The target was a PIN domain-containing protein from Rickettsia.

Target sequence: MKLLVLRLSKMIGIDTNILTRTFLEDDKIQGKAAQNFLKNNITSKIFIASYALLEFVWVLKVNKFTRQEIYETVINLIDNSGFIIGHQDIIISATEQYIKGKADFADYIIIAEGEVNSANKFITFDKDLVREVKNASYP

Starting nanobody (VHH) binder, numbered sequentially along the chain: EVQLVESGGGLVQPGRSLTLSCAASGFSIILYEMGWYRQAPGKQRELVAAIKVKNTNYADSVKGRFTISRDNAKNSIYLQMNSLRPEDTALYYCAATNIFNGLEEYWGQGTQVTVSS

The predicted pose of the binder on its target:
């Protein structure tokens, strides 16, 4: 149905670099371009894929942001009405587990996706996850 | 409810120092470019200093005398004003602009700084 596809095509997808250039401003030219794009399109819906969000979180970690700061950043992106987050229920669950735990953000996405798909066990070599996650164990 | 509350203004003699504080509530300042603006009577509001993540920006007239800083744990920003001059006399405002949504901005009520002998 072409009319339904046209409505969905009004939503603009962005990659990780739009977020990183806007937030870190580590390239003045690209940073201004990213900021202007977001400002000009904020009344439209902007889609952030879950993998792009995960990559952005990794960039924050490399730039020495604390777990609390990363948590607040992700929550602020989720709560921004101009953004649509891919797999939002999984991302929200992972974010809430992340702030309470010690493992990397990606690990909690894996846990949350398993839970949504009714995985009743989680097998890992990560001792923090075995300690934190009720149904997690070593092989 | 979002609020920005400035404090620390007052009457000081030239050459003295003041520290302004701005406490934010209702939102986390991490995703905002935070700034200090000032408006003297009969003049346009002008940027004094801004802080965005780790980057700072200063008006030329205050560079080397003023320092902006942020404390994410206290959800606050500060402006250390040294070597104050009569031309620094103004109403100083705290402002926050969402880094990802430039249309979302908040302003405080302002705090008066008066520099006179």
């Amino acid at each position: 149905m072409k009319l339904l596809v046209l409505r969905l095509s009004k939503m603009i997808g962005i990659d990780t670099n739009i977020l990183t250039r806007t937030f870190l401003e580590d390239d003045k030219i690209q940073g201004k371009a990213a900021q202007n794009f977001l400002k000009n399109n904020i009344t439209s819906k902007i889609f952030i894929a879950s993998y792009a969000l995960l990559e952005f979180v990794w960039v924050l970690k490399v730039n020495k942001f604390t777990r609390q700061e990363i948590y607040e950043t992700v929550i602020n992106l989720i709560d921004n009405s101009g953004f649509i987050i891919g797999h939002q229920d999984i991302i929200i669950s992972a974010t809430e587990q992340y702030i309470k735990g010690k493992a990397d953000f990606a690990d909690y996405i894996i846990i949350a996706e398993g839970e949504v798909n009714s995985a009743n066990k989680f097998i890992t070599f990560d001792k923090d996850l075995v300690r934190e996650v009720k149904n997690a164990s070593y092989p | 409810e979002v609020q920005l509350v400035e404090s620390g203004g007052g009457l000081v003699q030239p050459g003295r120092s003041l520290t302004l504080s701005c406490a934010a509530s209702g939102f986390s300042i991490i995703l905002y470019e935070m700034g200090w603006y000032r408006q003297a009577p009969g003049k346009q509001r002008e940027l004094v200093a801004a802080i965005k993540v780790k980057n700072t920006n200063y008006a030329d007239s205050v560079k080397g005398r003023f320092t902006i800083s942020r404390d994410n744990a206290k959800n606050s920003i500060y402006l250390q004003m040294n070597s104050l001059r009569p031309e620094d006399t103004a109403l100083y405002y705290c402002a926050a602009t969402n880094i990802f949504n430039g249309l979302e901005e908040y302003w405080g009520q302002g705090t008066q700084v008066t520099v006179s002998s």

All structures and binding effects described here were computed, and none was measured.

## Mutant 1: positions 53 and 55

Changing V to N at position 53 and N to H at position 55, both in the binder's CDR2, left predicted binding about the same. V53 had rested against target F23 and F65, whereas the polar N53 lay against target L24. H55 kept the hydrogen bond to the backbone of target L24, and also packed against target E25 and bonded to its backbone. Elsewhere, binder L31 reached target E72 and binder F100 reached target F56. Gains and losses may have cancelled, and the starting design remained the reference.

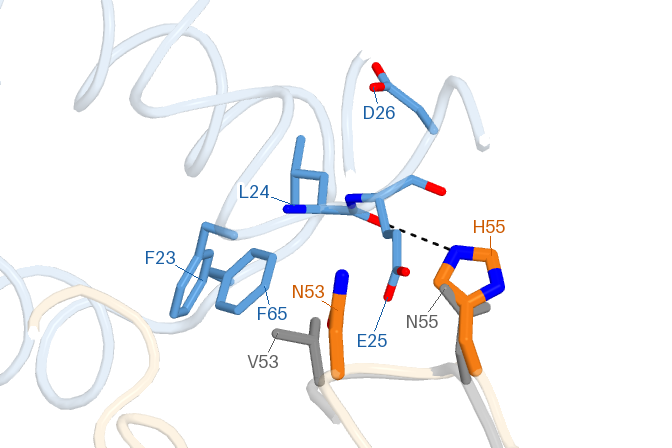
V to N at position 53 and N to H at position 55, with old side chains in gray, new ones in orange and target F23, L24, E25 and F65 in blue. Throughout, dashed lines are the polar contacts of just the one model drawn; a bond that most other predictions lack is treated as absent in the text.

## Mutant 2: position 98

With N to V at position 98, in CDR3, interaction with the target was predicted to be strongly disfavored. N98 had made no consistent target contact, yet the mutant could not be placed reliably on the target. The contacts did not explain this, though a branched, nonpolar valine may have disturbed the shape of the loop. N98 was retained.

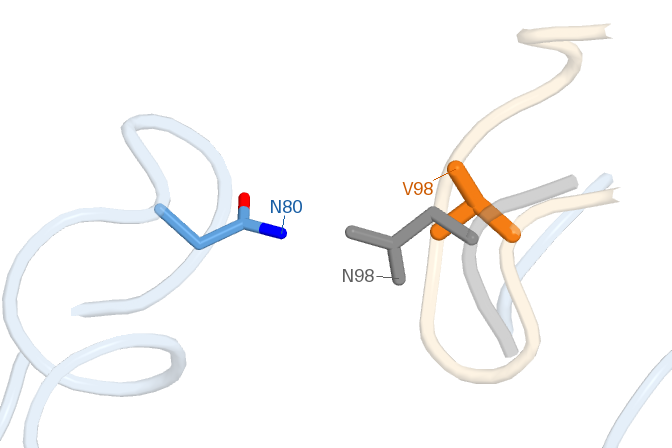
N to V at position 98, shown with target N80.

## Mutant 3: position 28

With S to R at position 28 introduced, predicted affinity held steady. This CDR1 serine had formed a hydrogen bond with target E72. Arginine lay against the same glutamate without forming a salt bridge, so one modest contact apparently replaced another. The reference was unchanged.

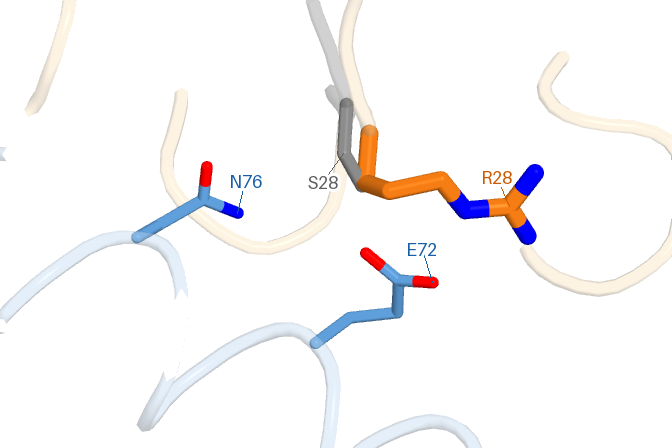
S to R at position 28, shown with target E72 and N76.

## Mutant 4: positions 30 and 31

Against the reference, the mutant with I to V at position 30 and L to W at position 31 lost on predicted affinity. In CDR1, I30 had touched target E69, and L31 had sat against target F23, T73 and N76. The mutant gave no dependable bound structure. Tryptophan may have been too bulky for the space leucine occupied, but this pair alone could not separate the mutations. Neither was carried forward.

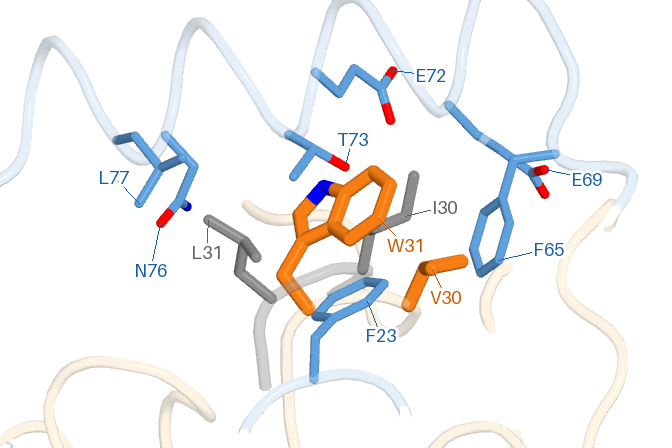
I to V at position 30 and L to W at position 31, shown with target F23, E69, T73 and N76.

## Mutant 5: position 31

The computed verdict on L to V at position 31 was beneficial. Although shorter, valine kept the contacts with target F23, T73 and N76. New contacts appeared elsewhere: binder S28 packed against target E72, binder N98 formed a hydrogen bond with target N76, and binder F100 reached target F56. The smaller side chain plausibly let both CDR1 and CDR3 settle against the target's helices. This mutant became the reference.

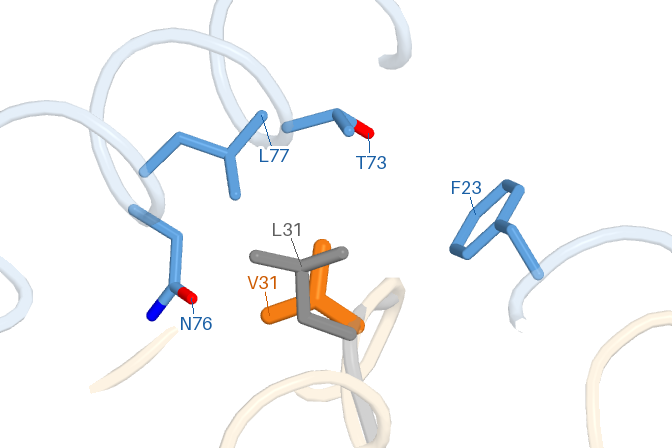
L to V at position 31, shown with target F23, T73, N76 and L77.

## Mutant 6: positions 100 and 101

With F to M at position 100 and N to G at position 101, the binder was predicted to hold the target far less firmly. F100, in CDR3, had occupied a hydrophobic patch of target L19, T22, F23, F56, L77 and F83, and methionine no longer reached F56 or F83. N101 had packed against target I42 and hydrogen-bonded to target N80, while glycine only grazed I42. Lost aromatic packing and a looser loop could each have contributed. Both mutations were dropped.

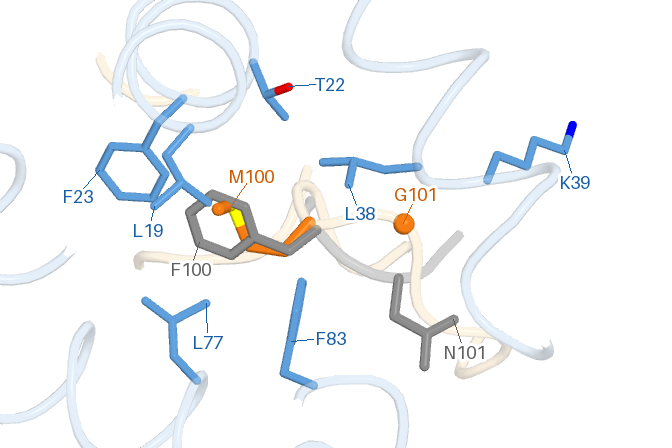
F to M at position 100 and N to G at position 101, shown with target L19, T22, F23, L77 and F83.

## Mutant 7: position 30

Changing I to V at position 30 gave better predicted binding. Isoleucine had contacted target F65 and E69, whereas valine lay against target E69 and E72. Removing one carbon may have eased the fit along this helix while preserving a branched, nonpolar side chain. The result also pointed to tryptophan as the likelier problem in mutant 4, although the neighboring residue differed. The new reference carried V30 and V31.

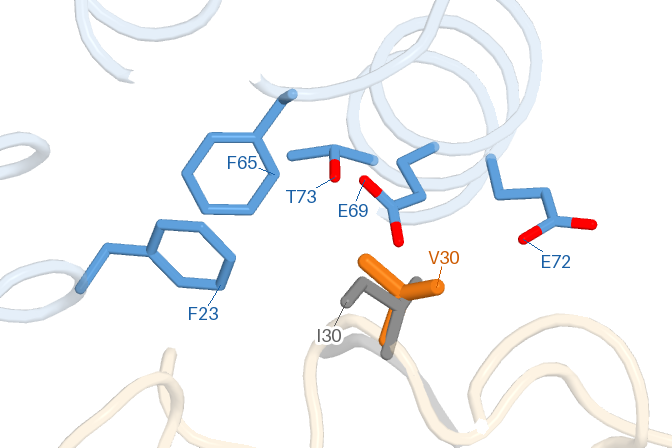
I to V at position 30, shown with target F65, E69 and E72.

## Mutant 8: position 98

Under N to H at position 98, the modelled interaction was disfavored. Histidine kept the hydrogen bond to target N76 and added one to target N80, which also gained a bond from binder E104. These contacts did not account for the decline. The larger ring may have cost more in loop fit than the extra bonds returned, and the reference kept N98.

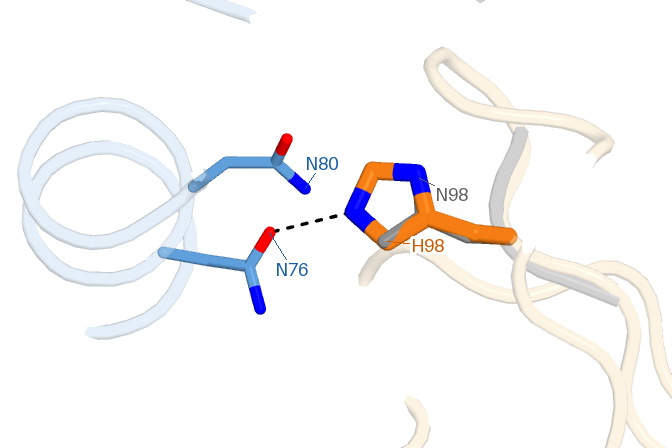
N to H at position 98, shown with target N76 and N80.

## Mutant 9: positions 28 and 53

With S to R at position 28 and V to Y at position 53 introduced, predicted affinity rose. R28 replaced serine's hydrogen bond to target E72 with a salt bridge. V53 had touched target F23 in the reference, while the larger tyrosine spanned target L24 and F65, nonpolar partners suited to its ring. Binder K52 gained a hydrogen bond to target Q35 and binder N55 one to the backbone of target L24, though binder V31 lost target F23.

Arginine alone had been neutral in mutant 3, which hinted at a role for tyrosine. It had formed no salt bridge in that earlier background, however, so the credit remained uncertain. Both mutations entered the reference.

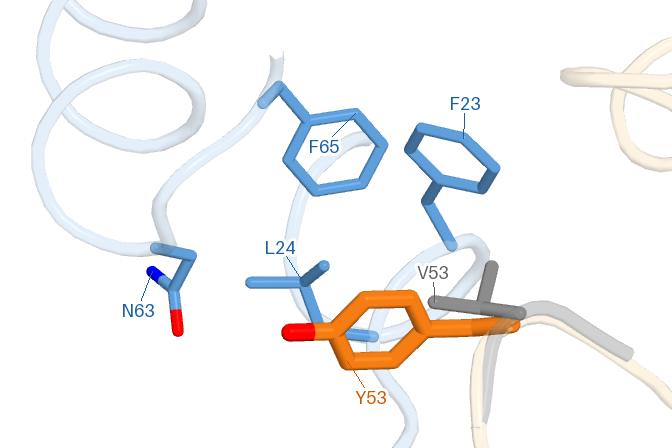
V to Y at position 53, shown with target F23, L24, N63 and F65.

## Mutant 10: positions 28 and 55

Compared with the reference, R to H at position 28 together with N to R at position 55 lost on computed affinity. Histidine, usually uncharged, still touched target E72 but gave up the salt bridge. R55 kept the bond to the backbone of target L24 and added packing and a backbone bond at target E25, while binder K52 lost its bond to target Q35. Either the missing charge pair or the disturbance in CDR2 could have been responsible. R28 and N55 stayed.

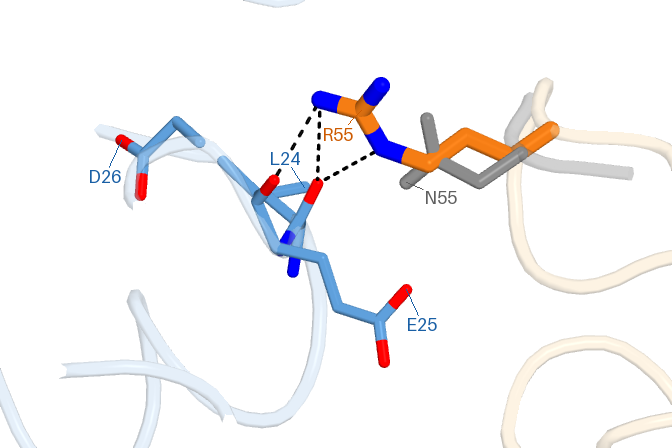
N to R at position 55, shown with target L24, E25 and D26.

## Mutant 11: position 101

For N to I at position 101, the predicted effect was detrimental. Asparagine had rested against target I42, and isoleucine kept that contact while extending to target N80 and F83. The wider packing did not explain the loss. Asparagine may have supported a CDR3 turn that a branched side chain adopted less easily, and it remained in the reference.

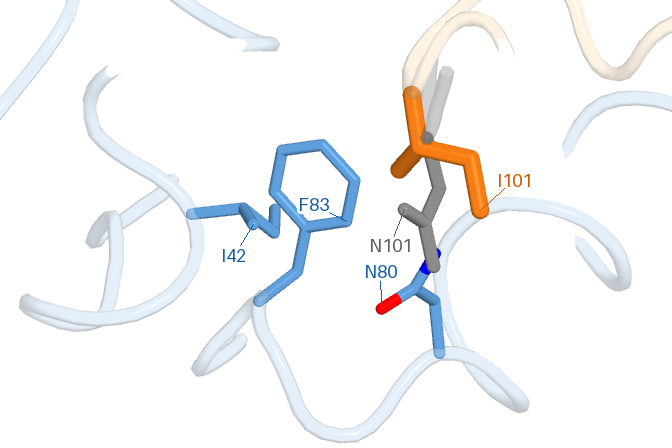
N to I at position 101, shown with target I42, N80 and F83.

## Mutant 12: position 98

With N to V at position 98, now made in the current reference, the binder was expected to hold the target far less firmly. This time N98 had a hydrogen bond to target N76, which valine's side chain could not supply, and no trustworthy complex emerged. Because mutant 2 had fared similarly without that bond to lose, a role in shaping CDR3 seemed the more consistent explanation. The mutation was discarded.

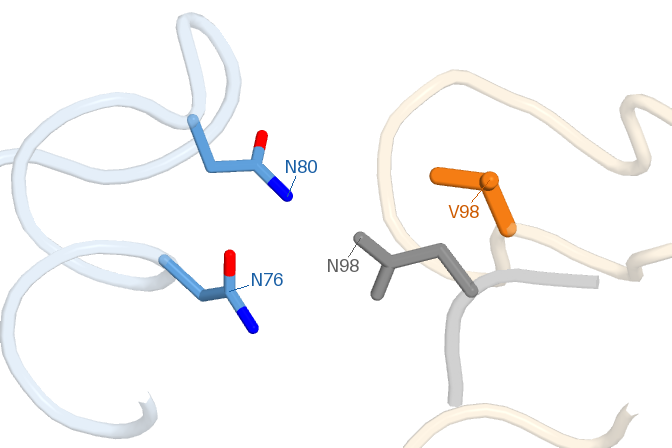
N to V at position 98, shown with target N76 and N80.

## Mutant 13: positions 55 and 100

Changing N to K at position 55 and F to N at position 100 made predicted binding far worse. N55 had bonded to the backbone of target L24, and F100 had covered the hydrophobic patch around target F23, F56 and F83. The mutant's placement was too uncertain to assign new contacts. A small polar amide seemed a poor substitute for a phenyl ring on that surface, although a cost from lysine could not be excluded. The reference stood.

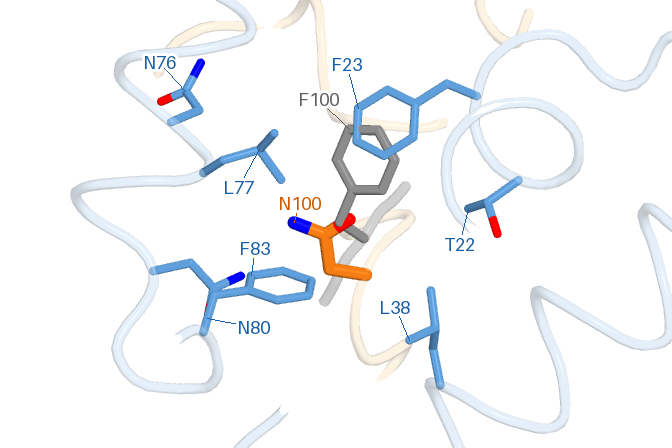
F to N at position 100, shown with target T22, F23, L77 and F83.

## Mutant 14: positions 30 and 103

Under V to I at position 30 and L to D at position 103, interaction was predicted to be disfavored. Isoleucine kept valine's contacts with target F65, E69 and E72 and added target F23. Binder V31 also regained target F23, but binder F100 lost target F56. In CDR3, aspartate still touched target I42, placing a charge where leucine had offered a nonpolar partner. Mutant 7 had already favored valine over isoleucine, so aspartate's share of the loss was unclear. Neither mutation was kept.

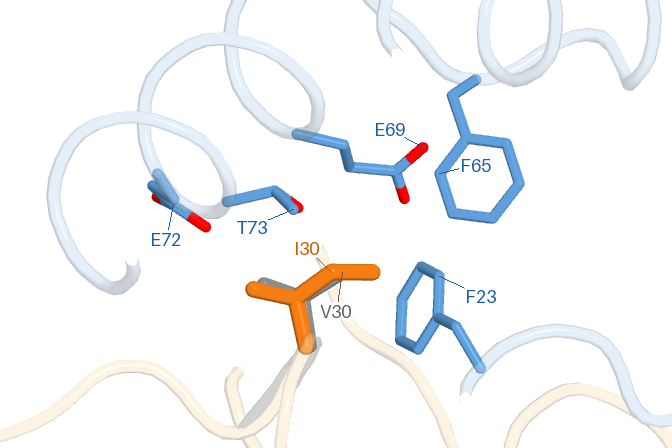
V to I at position 30, shown with target F23, F65, E69 and E72.

## Mutant 15: position 98

With N to K at position 98 introduced, predicted affinity fell sharply. The hydrogen bond to target N76 disappeared, and lysine made only glancing contact with that residue. Taken with valine and histidine, this suggested that the position depended on asparagine's compact, neutral, polar side chain. The reference was retained.

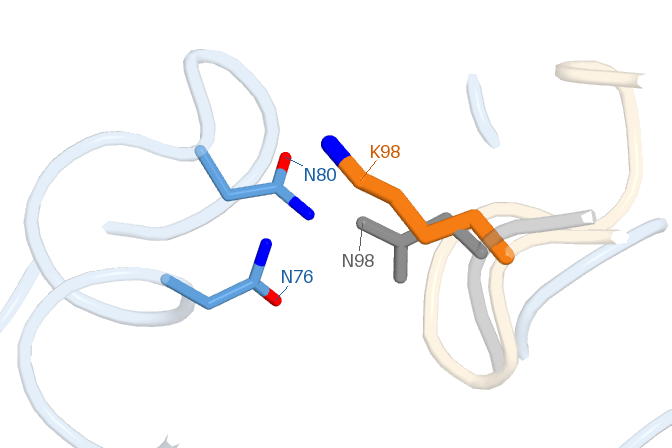
N to K at position 98, shown with target N76 and N80.

## The resulting design

The best design was mutant 9, predicted to bind far better than the start and modelled with a confident interface. It carried S to R at position 28, I to V at position 30, L to V at position 31 and V to Y at position 53.

Final sequence: EVQLVESGGGLVQPGRSLTLSCAASGFRIVVYEMGWYRQAPGKQRELVAAIKYKNTNYADSVKGRFTISRDNAKNSIYLQMNSLRPEDTALYYCAATNIFNGLEEYWGQGTQVTVSS

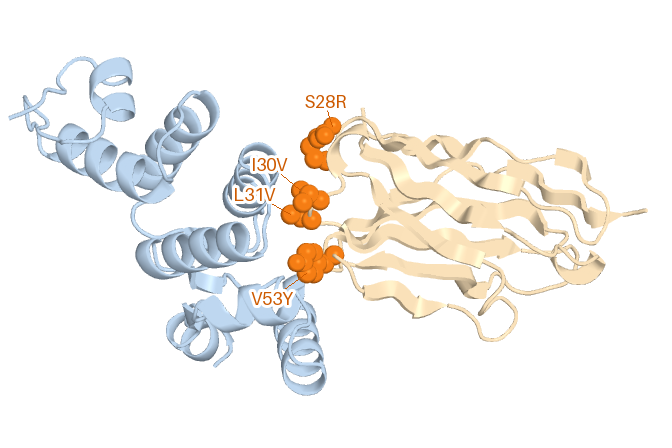
The whole final complex, with the target in pale blue, the binder in pale orange and side chains that differ from the start as orange spheres.

## What the predictions favored

In CDR3, the predictions favored an aromatic F100 on the target's hydrophobic patch, with binder I99 against target T22 and F23, and binder N101 and L103 against target I42. Both mutants lacking F100 fared far worse, though each carried a second mutation. Position 98, facing target N76, preferred asparagine to every replacement tried.

In CDR1, they favored small nonpolar valines at positions 30 and 31. A positive R28 beside target E72 was favored in combination with an aromatic Y53 in CDR2, against target L24 and F65. Binder N55 bonded to the target backbone, binder K52 formed a salt bridge with target E25, and binder framework N72 bonded to target E69, although K52 and N72 were never varied.

The predictions argued against replacing N98 and against isoleucine at position 30 or 101. On the weaker evidence of paired mutations, they also discouraged tryptophan at 31, loss of the charge at 28, loss of the ring at 100, glycine at 101 and aspartate at 103. Extra contacts alone were a poor guide, since several mutants that added them were predicted to bind less well.